Designing a minibinder against a uracil-DNA glycosylase-like protein

The target was a uracil-DNA glycosylase-like domain-containing protein from Actinomycetes.

Target sequence: MPWFDPDGAGTSARVLLLMEAPGPRTVAAGDLGFSSLDNDDATTRQVRRALSPSGLDPAHCLRWNVVPWALTSSEGRRRSPRVDDLEDARPALSALLAELTDLRVVVPFGSAALEGWMRYLTLTDHPVVIPTLAVPHPSPVNGHRRQEALQRTTTALERAADLCR

Starting binder sequence: MTFLLIARVTSPREELPYERIKESYGKKGFDLLSAKKVGDEFILAFLVEESKLFPARAMAEALKHLLKRELGAESVDISVYRKKEQ

Predicted complex (target, then binder):
């Protein structure tokens, strides 16, 4: 049965780091929304920056997107998820959550990820109801609110670490 | 990793909009390889890139939802296989 590979390592995650959608440059086999071809992704760097001081073990973390595919406008530019995108993707989110039996906390990054998570909680049959620690999207466009966004993210991950003990 | 998703779609439609599915679903990471009709079923094969089996199964649930809506399907069943790199 070499085709069947029940991977328990990822399903032991205690923290779900939930983003909105992969970027147009996110391409990586085996990467759940992180791209090995885009190591300079500002989003990835900000999350790593908050993880380092938080005490949260990266081995307990899983990153997912509420919409697990890239979203582009008719002109080919990146766009944010709309309600229809969140609904098209919700069965994937629900199936993922059903595999995460050790999950203790969800950290949505930004308003679209939070909305997708809240829709999962209120529209999906038998949702996993656990603490939600929503934080701003780790985007360079936060401007002068960047320090507050980092502080909120660091605090959320510290609290997630407490919940994983 | 590359996963093979085999969808068996029971549908009253006579024809499958192959090129539309290939283009639209390809943008979502479902790379349509083939489709055929066998009786009242369409059998579609997709490739998906995911890190592990359990995210591939999550993607399969989204694919099931999309195909059910697209084809007005009575049922959609998806089997997920890891494609060997040989």
């Amino acid at each position: 049965m070499p085709w069947f590979d029940p991977d328990g390592a990822g399903t032991s995650a205690r923290v779900l780091l939930l983003m909105e959608a992969p970027g147009p440059r996110t391409v990586a086999a085996g990467d759940l929304g992180f791209s090995s071809l885009d190591n300079d992704d500002a989003t990835t760097r900000q999350v790593r920056r908050a993880l380092s001081p938080s005490g949260l073990d990266p081995a307990h973390c899983l990153r997912w997107n509420v919409v697990p595919w890239a979203l582009t406008s008719s002109e080919g530019r990146r766009r944010s998820p709309r309600v229809d995108d969140l609904e098209d993707a919700r069965p994937a989110l629900s199936a993922l959550l059903a595999e995460l039996t050790d999950l203790r906390v969800v950290v949505p990054f930004g308003s679209a990820a939070l909305e997708g998570w809240m829709r999962y909680l209120t529209l999906t049959d038998h949702p996993v109801v656990i603490p939600t620690l929503a934080v701003p999207h780790p985007s360079p466009v936060n401007g002068h609110r960047r320090q507050e966004a980092l502080q909120r993210t660091t605090t959320a991950l510290e609290r997630a670490a407490d919940l994983c003990r | 990793m590359t996963f093979l998703l085999i969808a068996r779609v029971t549908s009253p439609r006579e024809e499958l909009p192959y090129e539309r599915i290939k283009e639209s679903y390809g943008k979502k990471g479902f790379d349509l390889l083939s489709a055929k009709k066998v009786g009242d079923e369409f059998i579609l094969a997709f490739l998906v890139e995911e890190s592990k089996l359990f995210p591939a199964r999550a993607m399969a649930e989204a694919l099931k939802h999309l195909l059910k809506r697209e084809l007005g399907a009575e049922s959609v069943d998806i089997s997920v296989y890891r494609k060997k790199e040989q």

All structures and binding effects described here were predicted by computation, and none was measured experimentally.

Round 1. With L53Y and E61W, computed binding went down sharply. In the starting binder's second helix, Leu53 had rested against target Phe4 and Asp5, and Glu61 against target Pro91 and Ala95. The variant could not be placed reliably. Either aromatic ring may have crowded the interface, and the starting design remained the parent.

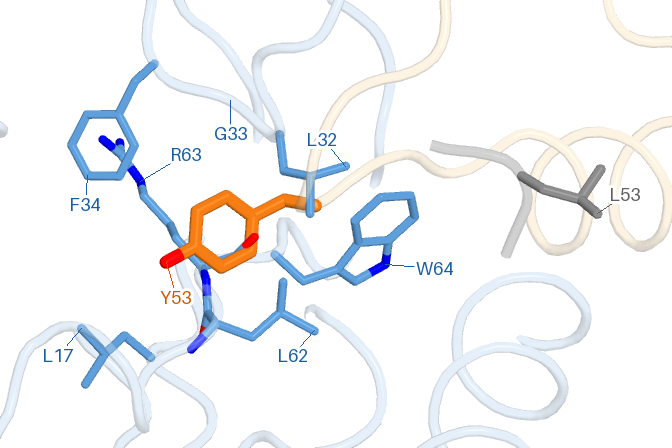
L53Y overlaid on the parent's pose near target Leu32, Phe34 and Trp64, with the old side chain gray, the new one orange and target residues blue. These views use one predicted model apiece and draw its polar contacts as dashes; some don't hold up in repeat predictions, and the text doesn't count them.

Round 2. L66H and Y81L sent computed binding far down. Binder Leu66, in the second helix, had touched target Asp88, while Tyr81, in the fourth strand, had lain against target Trp3. No dependable pose emerged. Added polarity at 66 or the missing ring at 81 could have been responsible.

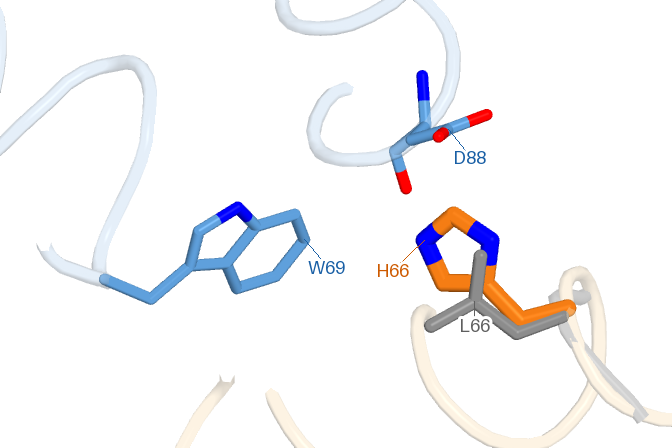
L66H overlaid on the parent's pose, with target Trp69 and Asp88.

Round 3. Under E50L and R57M, computed binding went down. Binder Glu50, in the third strand, had grazed target Gly30, Leu32 and Trp64, whereas leucine kept no lasting contact. In the second helix, uncharged Met57 only brushed target Ala95, giving up arginine's salt bridge to Glu99. Either loss may have mattered in the shifted pose.

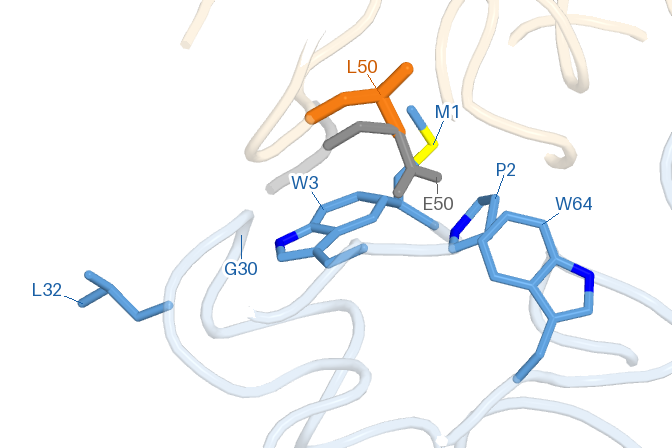
E50L with target Gly30, Leu32 and Trp64.

Round 4. R57Q and E61R brought computed binding down steeply. Glutamine could not form binder Arg57's salt bridge with target Glu99, and arginine reversed the charge facing target Pro91 and Ala95. Without a trustworthy pose, the cause remained uncertain.

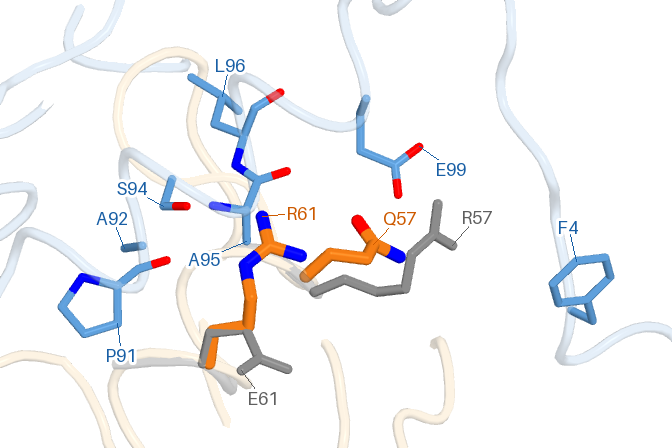
R57Q and E61R overlaid on the parent's pose near target Pro91, Ala95 and Glu99.

Round 5. With F54I and H65Y, both in the second helix, computed binding went up. Binder Phe54 had spread across target Gly10, Thr11, Leu62, Leu96, Glu99 and Leu100; the smaller isoleucine met Phe34 and Glu99. Tyr65 kept histidine's contacts with target Asp88 and Pro91 and reached Glu87 too. As the binder shifted, its Pro55 met target Phe34 and its Met59 met Trp69. The helix may have seated better as a whole, though neither substitution could be credited alone. This variant became the parent.

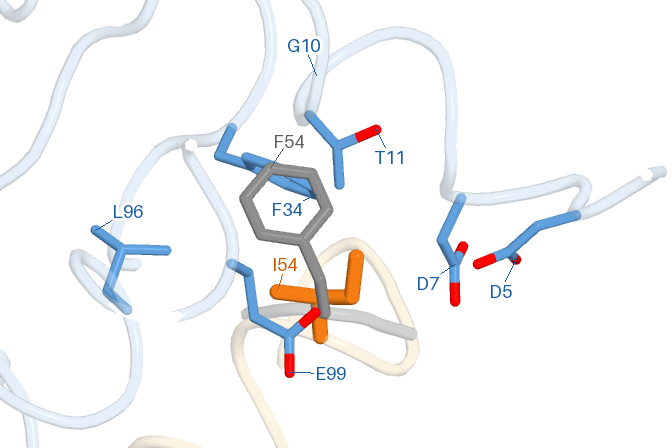
F54I with target Thr11, Phe34, Leu96 and Glu99.

Round 6. Computed binding went down heavily with M1Q and A58F. Binder position 1, in the first strand, stayed off the target. Ala58, in the second helix, had sat against target Ala92, and phenylalanine also reached Trp64, Ala95, Leu96 and Glu99. The binder moved, its Lys28 gaining a salt bridge to target Asp88 while its Ile54 lost Phe34 and Glu99. The ring plausibly wedged the helix out of place, despite touching more of the target.

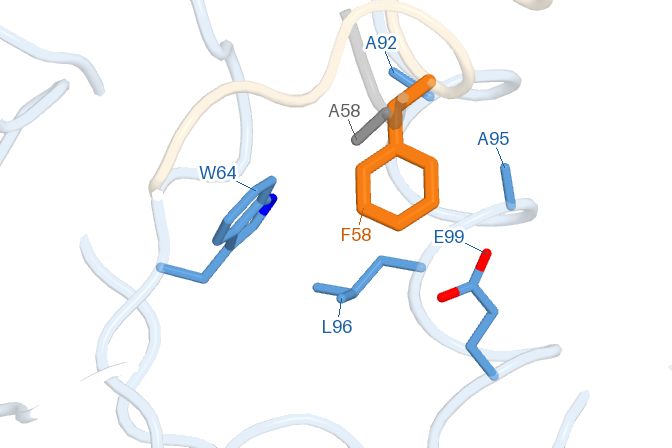
A58F among target Trp64, Ala92, Ala95, Leu96 and Glu99.

Round 7. After K28R and Y65F, computed binding went far down. Binder Lys28, in the first helix, had lain against target Trp69, and Tyr65 against target Glu87, Asp88 and Pro91. Both substitutions were conservative, yet no reliable pose was found. Arginine's broader tip or the missing hydroxyl beside acidic residues might explain this.

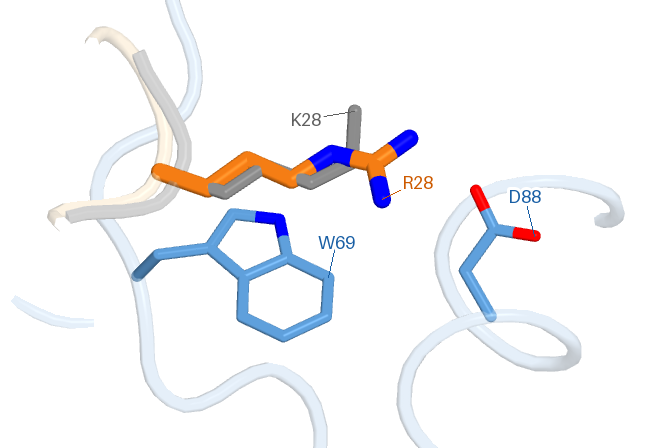
K28R overlaid on the parent's pose, with target Trp69 and Asp88.

Round 8. P55F and R57K, both in the second helix, made computed binding go up. Binder Pro55 had touched target Phe34 and Trp64; phenylalanine lay against Leu62, Trp64 and Leu96, a hydrophobic patch suited to an aromatic ring. Arg57 had already lost its salt bridge in this parent, and lysine merely grazed target Ala95, so Phe55 was the likelier contributor, though it was not tested alone.

The pose shifted, bringing binder Lys52 onto target Leu62, Ile54 onto Leu96 and Ala58 onto Trp64. Binder Ile54, Met59 and Tyr65 let go of target Phe34, Trp69 and Glu87, respectively. This variant became the parent.

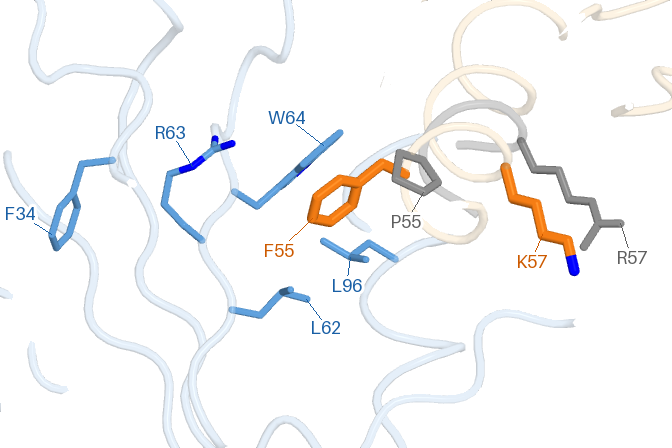
P55F and R57K, with target Phe34, Leu62, Trp64 and Leu96.

Round 9. K83V and K84P left computed binding essentially level. These binder positions, at the end of the fourth strand and in the following loop, had no lasting target contact before or after, which probably made their charges dispensable. The parent was kept.

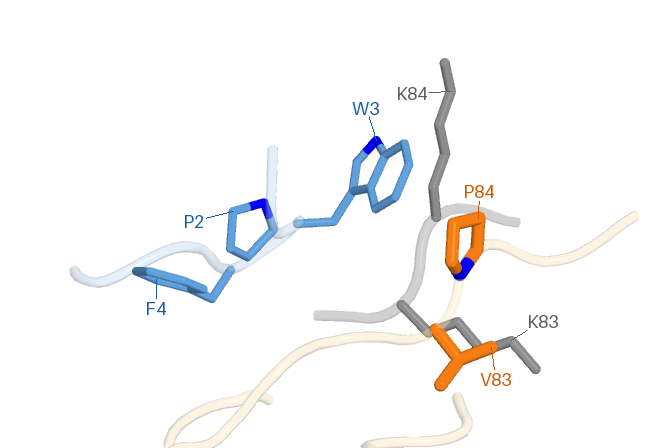
K83V and K84P with target Pro2, Trp3 and Phe4.

Round 10. Computed binding went down with M59V and Y65R, both in the second helix. Binder Val59 kept methionine's contact with target Pro68 and added Trp64. Arg65 retained target Asp88 and Pro91 and hydrogen-bonded to the backbone of Glu87, while binder Ala58 reached target Leu96 in the shifted pose. These gains did not explain the decline; valine's poor helix propensity or the loss of tyrosine's flat ring might.

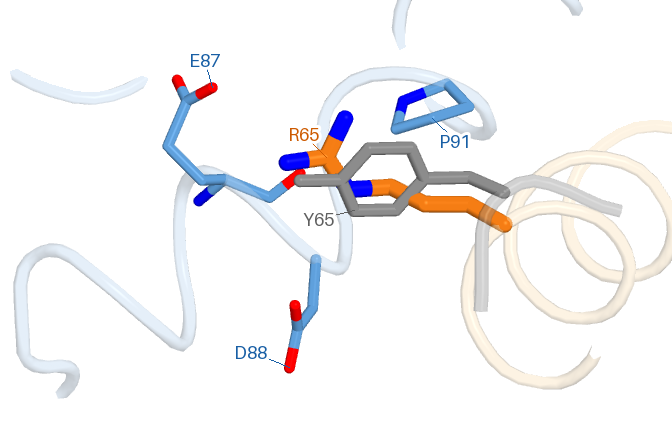
Y65R with target Glu87, Asp88 and Pro91.

Round 11. With L4V and K83I, computed binding held about steady. Neither binder position, in the first and fourth strands, engaged the target with either side chain. Binder Lys52 picked up target Gly10 without evident benefit, and the parent stayed.

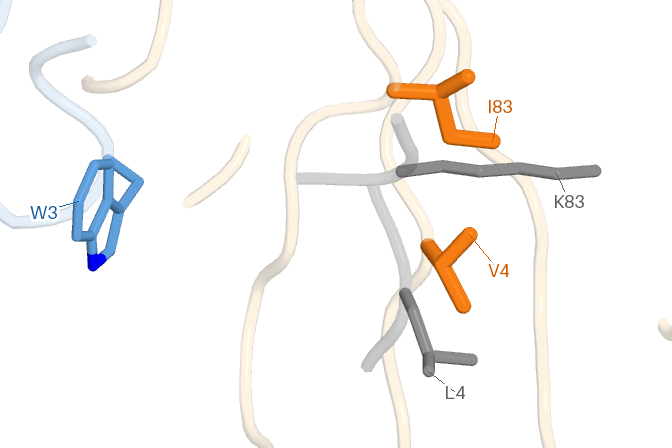
L4V and K83I with target Trp3.

Round 12. L53M and K84I made little difference to computed binding. Neither binder position had a stable target contact in this parent. Met53 now touched target Pro6, and binder Ile84 and Tyr81 met target Phe4. Hydrophobic contact near the target's N-terminus apparently added little, and neither substitution was kept.

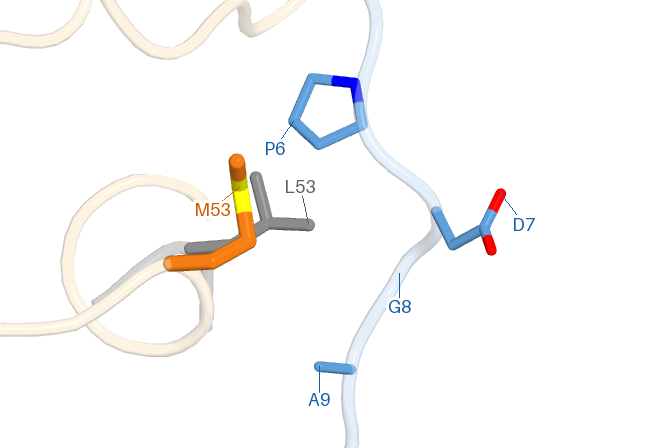
L53M beside target Pro6, Asp7, Gly8 and Ala9.

Round 13. Computed binding was about the same after L47Y and K83N. Both binder positions, in the third and fourth strands, remained clear of the target, which probably explained the tolerance. The pose shifted and binder Lys52 reached target Gly10, but the parent was retained.

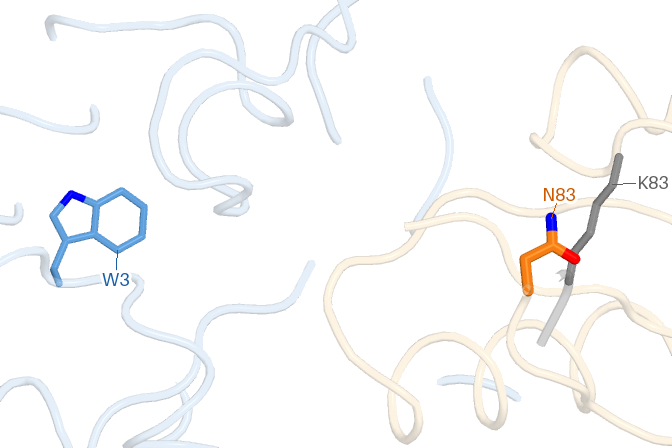
K83N with target Trp3.

Round 14. K28L and A58E drove computed binding sharply down. Binder Lys28 had rested on target Trp69, and Ala58 on target Trp64 and Ala92. The variant had no credible pose. Burying a carboxylate in that tight, nonpolar spot would be costly, although leucine's inability to offer a positive charge to the tryptophan ring could also have mattered.

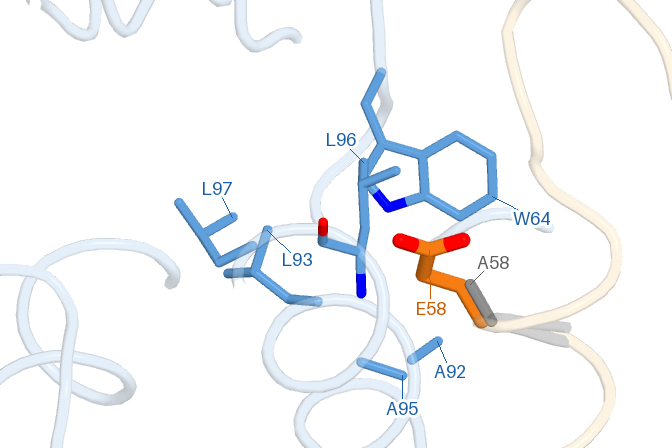
A58E overlaid on the parent's pose near target Trp64, Ala92 and Leu96.

Round 15. Under K52M and E61M, computed binding hardly changed. In the loop before the binder's second helix, Met52 traded lysine's contact with target Leu62 for Pro6 and Gly10. Met61 lay on target Pro91 and Ala95 just as glutamate had, suggesting that a flexible chain sufficed there without a negative charge. The parent stood.

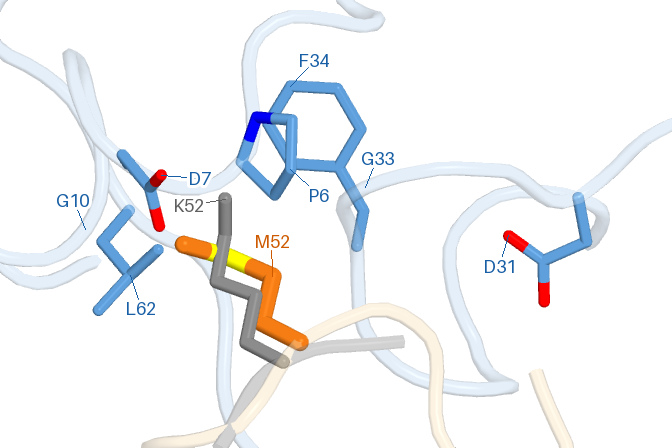
K52M with target Pro6, Gly10 and Leu62.

Round 16. L53Y and K84Y kept computed binding near the parent's level and were not adopted. Binder Tyr53 reached target Trp3, where leucine had held no contact, while position 84 stayed free. The shifted pose let binder Lys57 form a salt bridge with target Glu99, to no net advantage. Tolerance of Tyr53 here cast suspicion on E61W in round 1, although the parents differed.

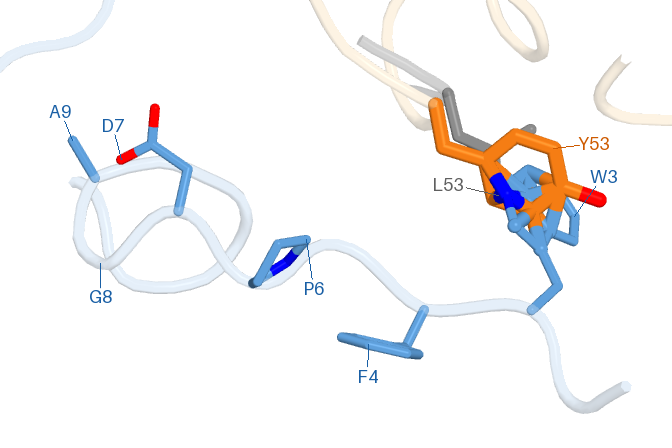
L53Y near target Trp3, Phe4 and Pro6.

Round 17. With L53G and K83V, computed binding went down steeply. Binder Gly53 only skimmed target Trp3, and Val83 made no lasting contact. The binder slid: its Phe55 left target Leu62 and Leu96 for Pro68, and its Lys52 also lost Leu62. Binder Met59 gained target Trp69 and Tyr65 hydrogen-bonded to Glu87, without compensating. Since K83V had been tolerated in round 9, glycine was the likely cause, perhaps by loosening the start of a helix that leucine, methionine and tyrosine could all support.

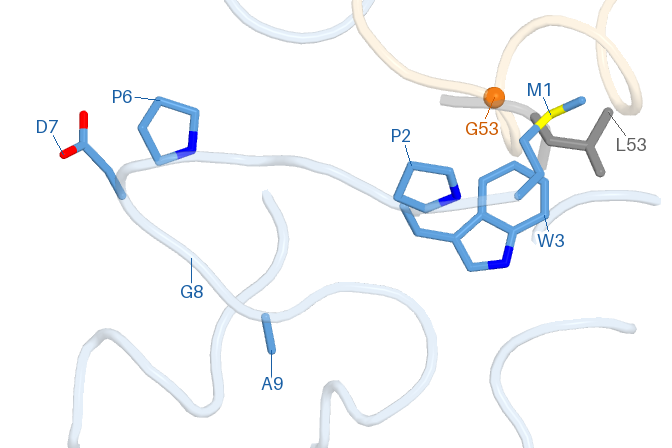
L53G near target Trp3, Pro6 and Asp7.

Round 18. K28Y and K52R took computed binding far down. Binder Tyr28 kept lysine's contact with target Trp69 and added Leu32, while Arg52 lay on target Trp3 in place of Leu62. The binder adopted a different pose altogether, so these contacts probably reflected a less favorable arrangement. Neither substitution could be singled out.

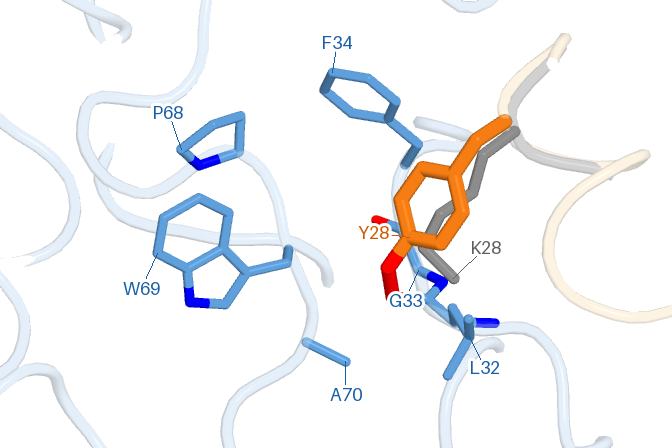
K28Y with target Leu32, Pro68 and Trp69, the parent overlaid on the variant's pose.

The best design overall came from round 8 and carried F54I, P55F, R57K and H65Y. Its computed binding was far above that of the starting design, and its interface was predicted with confidence.

Final binder sequence: MTFLLIARVTSPREELPYERIKESYGKKGFDLLSAKKVGDEFILAFLVEESKLIFAKAMAEALKYLLKRELGAESVDISVYRKKEQ

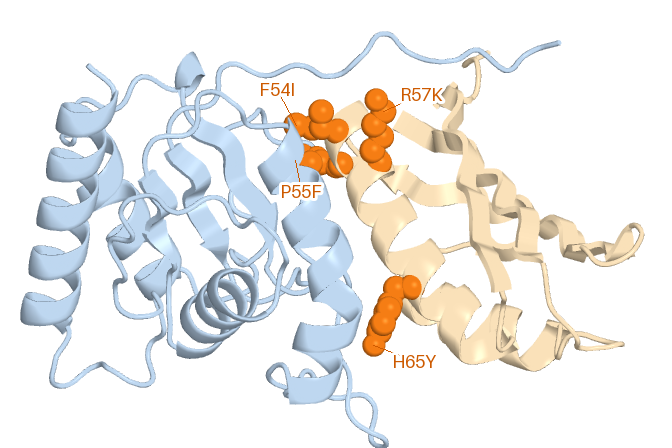
The final complex, with the target pale blue, the binder pale orange and side chains that differ from the start as orange spheres.

The predictions favored an interface carried by the binder's second helix. At one end, it wanted hydrophobic side chains: Ile54 against target Leu96 and Glu99, and aromatic Phe55 against target Leu62, Trp64 and Leu96. In the middle, small Ala58 fitted against target Trp64 and Ala92, and Ala62 against Trp69. Flexible chains suited binder position 59, with methionine on target Pro68, and position 61, with glutamate or methionine on target Pro91 and Ala95. At the far end, binder Tyr65 covered target Asp88 and Pro91, Leu66 also touched Asp88, and Arg69 formed a salt bridge with it. Outside the helix, binder Lys28 lay on target Trp69, and Lys52 on Leu62.

The predictions argued against bulk or charge at binder position 58, glycine at 53, and replacing Lys28 or Tyr65, though each was tested only alongside another substitution. They offered little reward for changing binder positions 4, 47, 83 and 84 or for reaching toward the target's N-terminus. Keeping the helix seated on the hydrophobic patch around target Trp64 appeared to matter more than adding contacts.